The target is DicA, a transcriptional repressor from Bacillota, and the sequence used here may be one domain of it. Its binding site is mostly helical, with tyrosines and aliphatic side chains set among charged residues. The binder is an antibody Fv, followed through a ranked series of variants. Every structure and every effect on binding described here is computed, not measured.

Target sequence: MTSSIHERIKYLRKNKLKMTQIEFGKQLGSAGSTVVGWEKGDRTPPDATIKLICKEFNVNYAWLKEGLGEMTSEYTDVLIRRLTEEYNLNELDKKIIESYLQLSKEKREVIKEYLQSIFIDKKDD

Starting Fv: VH: EVQLVQSGAEVKKPGSSVKVSCKASGGFLRDYVDSWVRQAPGQGLEWMGGIIHFLGTTNYAQKFQGRVTITADESTSTAYMELSSLRSEDTAVYYCARENILIDTGVIWGQGTLVTVSS VL: NFMLTQPHSVSESPGKTVTISCTRSSGSINSAQLYWYQQRPGSAPTTVIYRGSERPSGVPDRFSGSIDSSSNSASLTISGLKTEDEADYYCQSYRMLLLIIVFGGGTKLTVL

Numbering runs sequentially along each chain, not by an antibody scheme. Binder residues carry VH or VL, and all others belong to the target. Each round tests one mutation against the parent sequence, the best design so far.

## Round 1: VL S28→N

VL S28→N, in CDR-L1, leaves predicted affinity about the same. The serine only grazes target D125, and the asparagine finds no lasting partner, so this position appears peripheral. A backbone hydrogen bond from VH I101 to target R82 disappears without evident cost. The parent sequence stays.

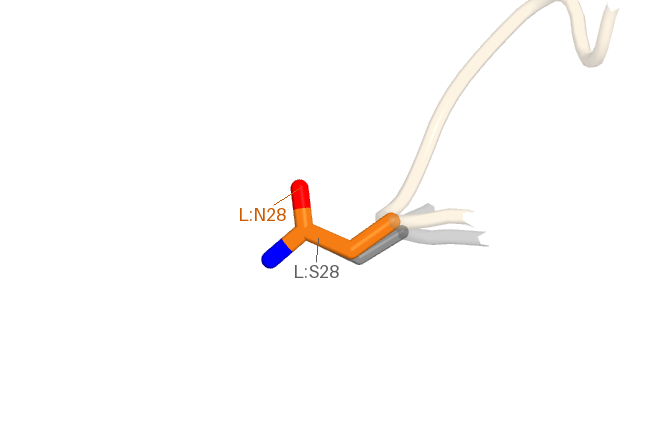
VL S28→N with the old binder laid onto the new pose, the old side chain gray and the new one orange; target residues, blue in other close-ups, are too distant to be drawn. Here and below, any dashes link polar atoms that lie close in one sampled model; only those that persist from model to model count as bonds in the text.

## Round 2: VH F28→Y

With VH F28→Y in CDR-H1, the Fv is predicted to bind worse. The phenylalanine nestles against target Y11, N15, K16, M71 and Y75. An added hydroxyl may be hard to accommodate there, but the variant cannot be placed reliably, so its contacts are unknown. Phenylalanine is retained.

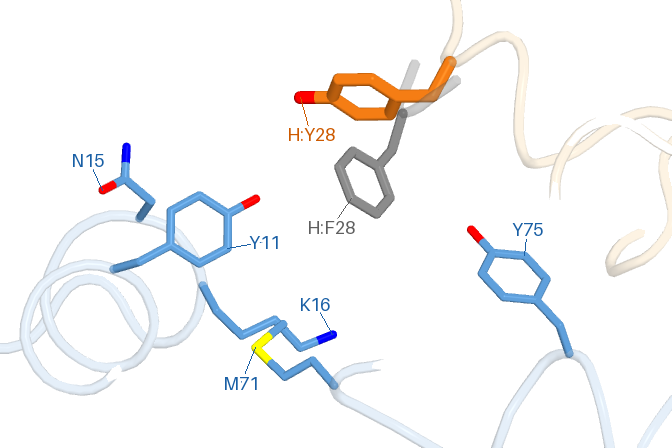
VH F28→Y among target Y11, N15, K16, M71 and Y75.

## Round 3: VH F28→N

VH F28→N underperforms in silico and is set aside. Again no dependable binding geometry emerges. A small polar amide presumably cannot replace the broad nonpolar surface that the ring offers target Y11, M71 and their neighbours.

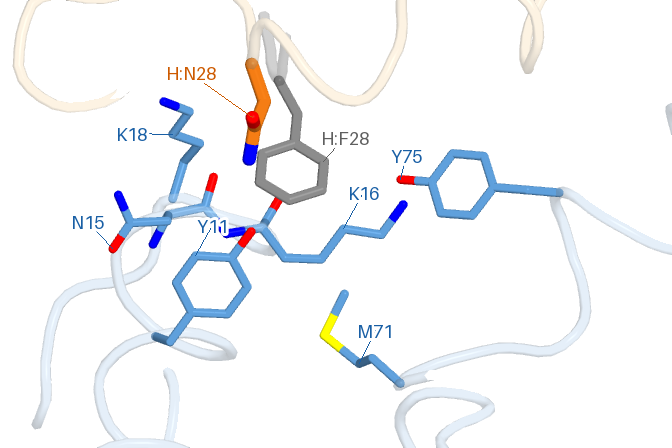
VH F28→N laid onto the earlier design's pose, with target Y11, N15, K16, K18, M71 and Y75.

## Round 4: VH G56→A

The CDR-H2 mutation VH G56→A is predicted to be harmless, though it brings no gain. Glycine brushes target K105, while alanine makes no stable contact; a methyl group has little to offer a charged amine. The VH I101 hydrogen bond to target R82 and the VL R51 salt bridge to target E85 both lapse. The parent sequence is unchanged.

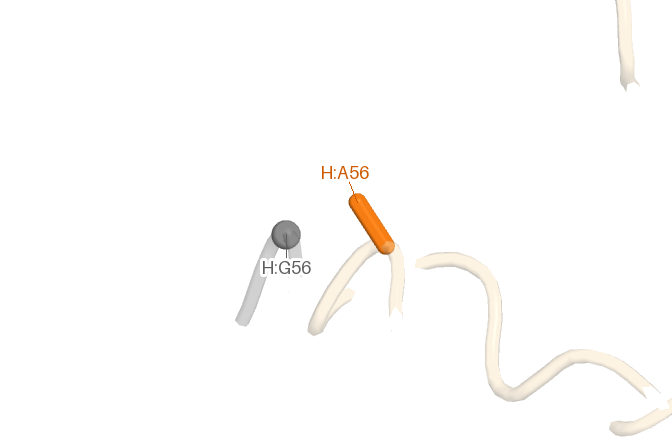
VH G56→A, with no target residue near enough to be drawn.

## Round 5: VH R30→K

Predicted affinity increases with VH R30→K, in CDR-H1. The arginine only skims target Y11 and Y75, whereas the lysine settles against Y75. Its slimmer, flexible chain may lie more easily along the aromatic ring. The gain comes despite loss of the salt bridge between VL R51 and target E85, and the mutation joins the parent sequence.

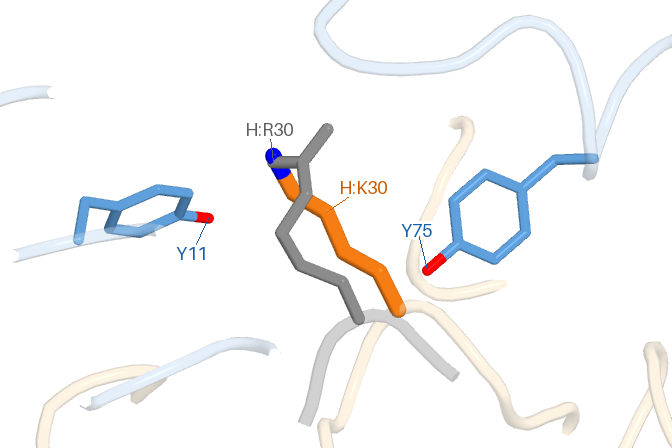
VH R30→K beside target Y11 and Y75.

## Round 6: VH L102→M

VH L102→M, in CDR-H3, performs on a par with the parent sequence in silico. Both side chains rest against target E74, Y75 and V78, suggesting that this patch accepts either hydrophobic shape. VH L55 gains a backbone hydrogen bond to target R108 without net benefit, and the mutation is not kept.

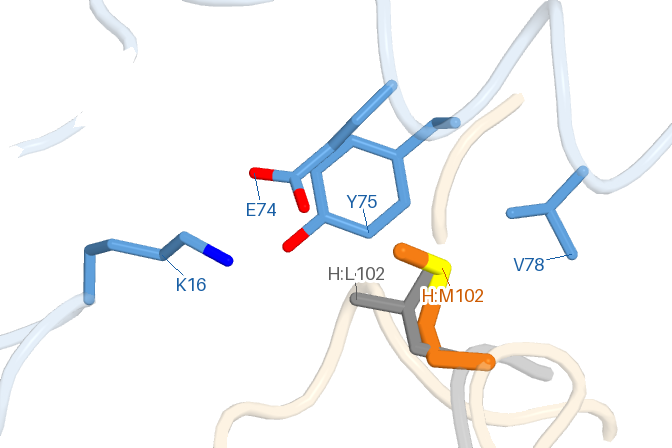
VH L102→M with target K16, E74, Y75 and V78.

## Round 7: VH F54→M

VH F54→M, in CDR-H2, is predicted to be harmful. The phenylalanine lies against target Y75 and L79, an aromatic and aliphatic pair that plausibly suits a rigid ring better than a flexible chain. The variant's placement is too uncertain to confirm this. Phenylalanine stays.

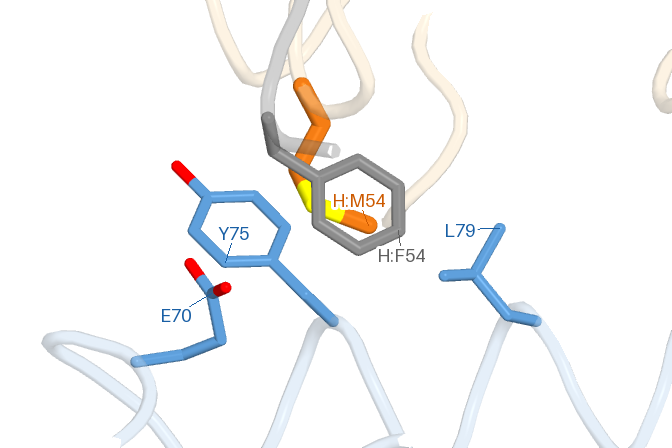
VH F54→M near target E70, Y75 and L79.

## Round 8: VH G56→D

The variant carrying VH G56→D is predicted to bind better. In the current parent sequence the glycine has no steady partner. Aspartate lies against target K105 and forms both a salt bridge and a backbone hydrogen bond with it, making charge complementarity a likely source of the gain. Next door, VH L55 adds packing and a backbone hydrogen bond with target R108, while VH L102 loses touch with target V78. The mutation is carried forward.

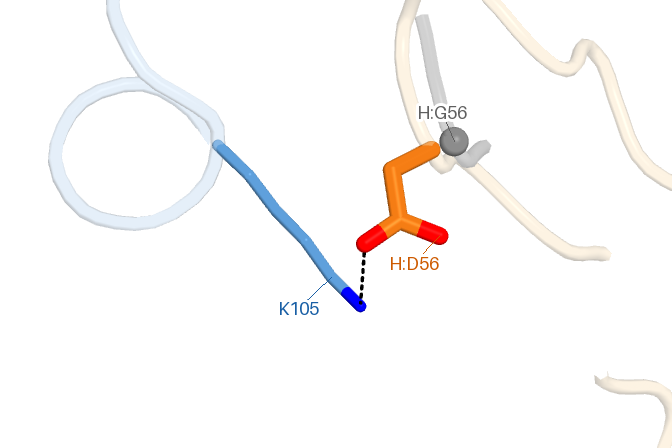
VH G56→D beside target K105.

## Round 9: VH D56→R

Predicted affinity decreases with VH D56→R. The salt bridge, hydrogen bond and packing with target K105 give way to a glancing contact, as might be expected when a positive side chain faces a lysine. VL R95 also loses a hydrogen bond to target Y87. Together with the neutral result for alanine, this points to a preference for negative charge, and aspartate remains.

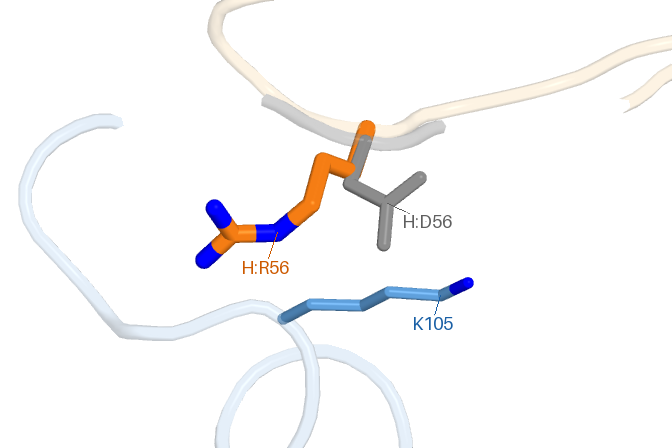
VH D56→R beside target K105.

## Round 10: VH F54→I

VH F54→I underperforms by a wide margin in silico and is discarded. No trustworthy pose shows what becomes of the contacts with target Y75 and L79. Since isoleucine and methionine are both nonpolar, hydrophobicity alone seems insufficient; the reach and flat face of the ring probably matter.

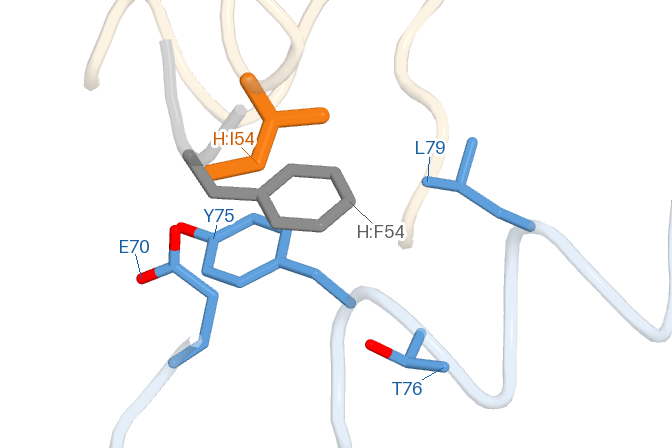
VH F54→I with target E70, Y75, T76 and L79.

## Round 11: VH F28→M

With VH F28→M, predicted affinity decreases sharply. Methionine still touches target Y11, N15 and K16 but misses M71. The VH D31 salt bridge to target K16 is lost, as are backbone hydrogen bonds from VH G27 to target K18 and from VH I101 to target R82. New contacts of VH F54 with target E70 and VH L102 with target V78 do not compensate. The ring, which is kept, may help hold CDR-H1 in position for its polar bonds.

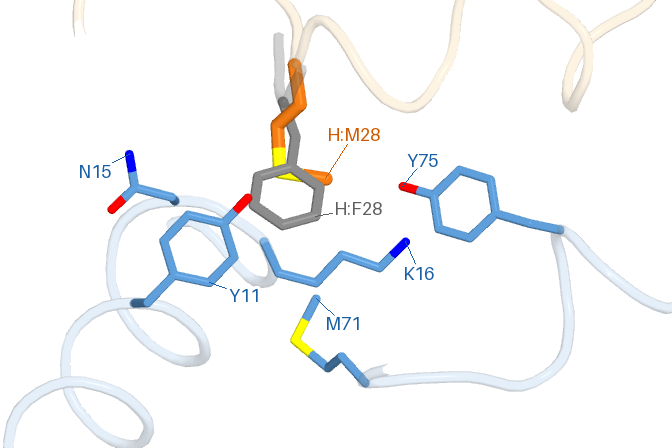
VH F28→M among target Y11, N15, K16, M71 and Y75.

## Round 12: VL R95→E

VL R95→E, in CDR-L3, outperforms the parent sequence in silico and is adopted. The arginine forms a salt bridge with target E86 and a hydrogen bond with Y87. Glutamate gives up both and puts a like charge near E86, so its own contacts do not explain the result. Elsewhere, VL A32 now meets target E86 and VL Q33 hydrogen-bonds to target Y87, while VH I101 loses its backbone bond to target R82. Closer engagement of CDR-L1 may outweigh the losses.

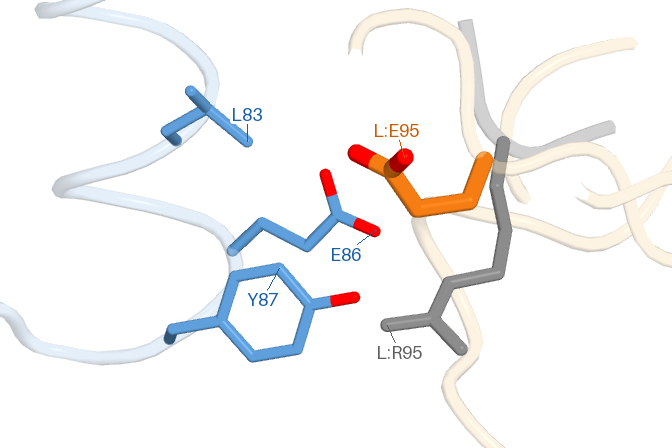
VL R95→E with target L83, E86 and Y87.

## Round 13: VH F28→N

Tried again on the updated parent sequence, VH F28→N is predicted to bind far worse. Packing against target Y11, N15, K16 and M71 shrinks to a faint touch on Y75. Three polar links go with it: VH G27 to target K18, VH D31 to target K16, and framework VH E74 to target Y11. This supports the view that the phenylalanine anchors its surroundings, and it stays.

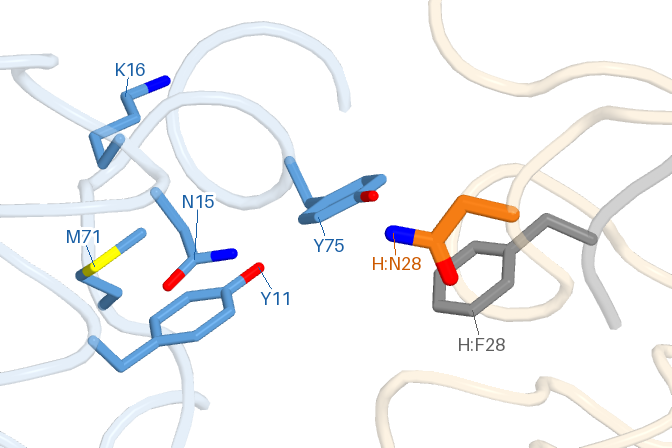
VH F28→N among target Y11, N15, K16, M71 and Y75.

## Round 14: VH D31→Q

The CDR-H1 mutation VH D31→Q is predicted to be harmful and is not retained. Glutamine keeps the aspartate's packing against target Y75, but neither its hydrogen bond to that tyrosine nor its salt bridge with K16. Contacts of VH F54 with target L79 and VH I101 with target Y75 also vanish. A short carboxylate seems better able to serve both partners than a longer, neutral amide.

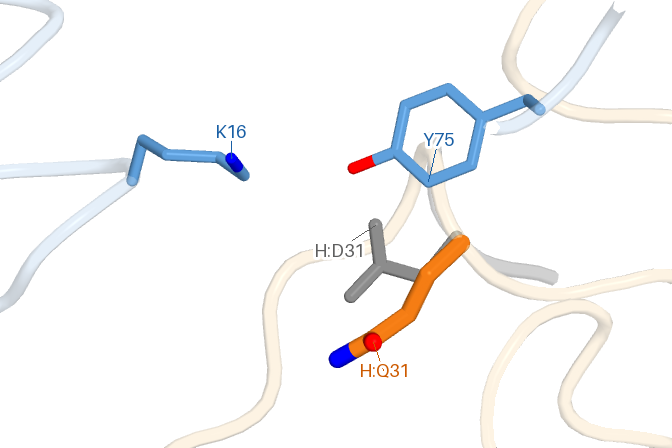
VH D31→Q beside target K16 and Y75.

## Round 15: VH G27→Q

VH G27→Q, in CDR-H1, is predicted to be helpful and is kept. Glycine makes a backbone hydrogen bond to target K18, which glutamine scarcely reaches. In the resulting model the adjacent VH G26 makes such a bond, so the loop still holds that lysine, but the contacts offer no clear reason for the gain.

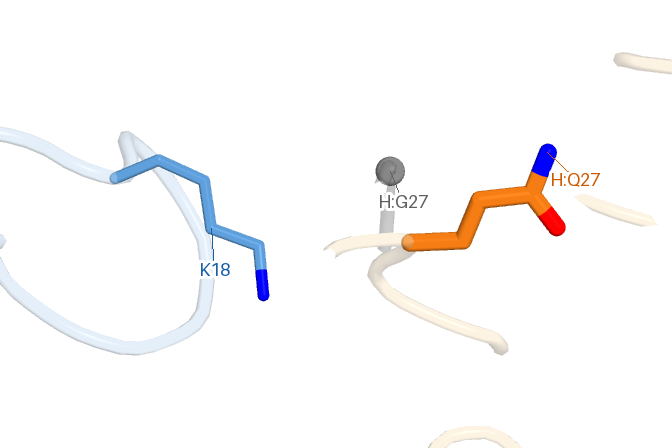
VH G27→Q beside target K18.

## The resulting design

The best design combines VH G27→Q, VH R30→K, VH G56→D and VL R95→E. It is predicted to bind far better than the starting Fv, and its interface is modelled with moderate confidence.

Final Fv: VH: EVQLVQSGAEVKKPGSSVKVSCKASGQFLKDYVDSWVRQAPGQGLEWMGGIIHFLDTTNYAQKFQGRVTITADESTSTAYMELSSLRSEDTAVYYCARENILIDTGVIWGQGTLVTVSS VL: NFMLTQPHSVSESPGKTVTISCTRSSGSINSAQLYWYQQRPGSAPTTVIYRGSERPSGVPDRFSGSIDSSSNSASLTISGLKTEDEADYYCQSYEMLLLIIVFGGGTKLTVL

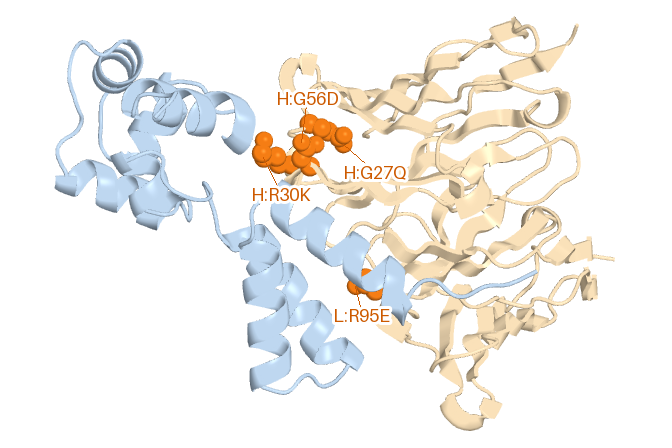
The whole final complex, with the target pale blue, the binder pale orange and the side chains that differ from the start as orange spheres.

## What the target asks of a binder

The predictions favor two phenylalanine anchors: VH F28 against target Y11, N15, K16 and M71, and VH F54 against target Y75 and L79. Beside them, they favor short acidic side chains facing lysines, with VH D31 at target K16 and VH D56 at target K105. Lysine is preferred to arginine at VH 30, where it hydrogen-bonds to target Y11 in the final model. Glutamine at VH 27 and glutamate at VL 95 are also favored, for less evident reasons.

Leucine and methionine serve about equally at VH 102. Further nonpolar contacts come from VH L55, VH I101, VL M96 and VL L97, and VH D104 pairs with target R82, though these positions are untested.

The predictions argue against arginine at VH 56, against trading the VH 31 carboxylate for glutamine, and above all against replacing either phenylalanine anchor. Nonpolar substitutes fall short at both, and at VH 28 even tyrosine lowers predicted affinity.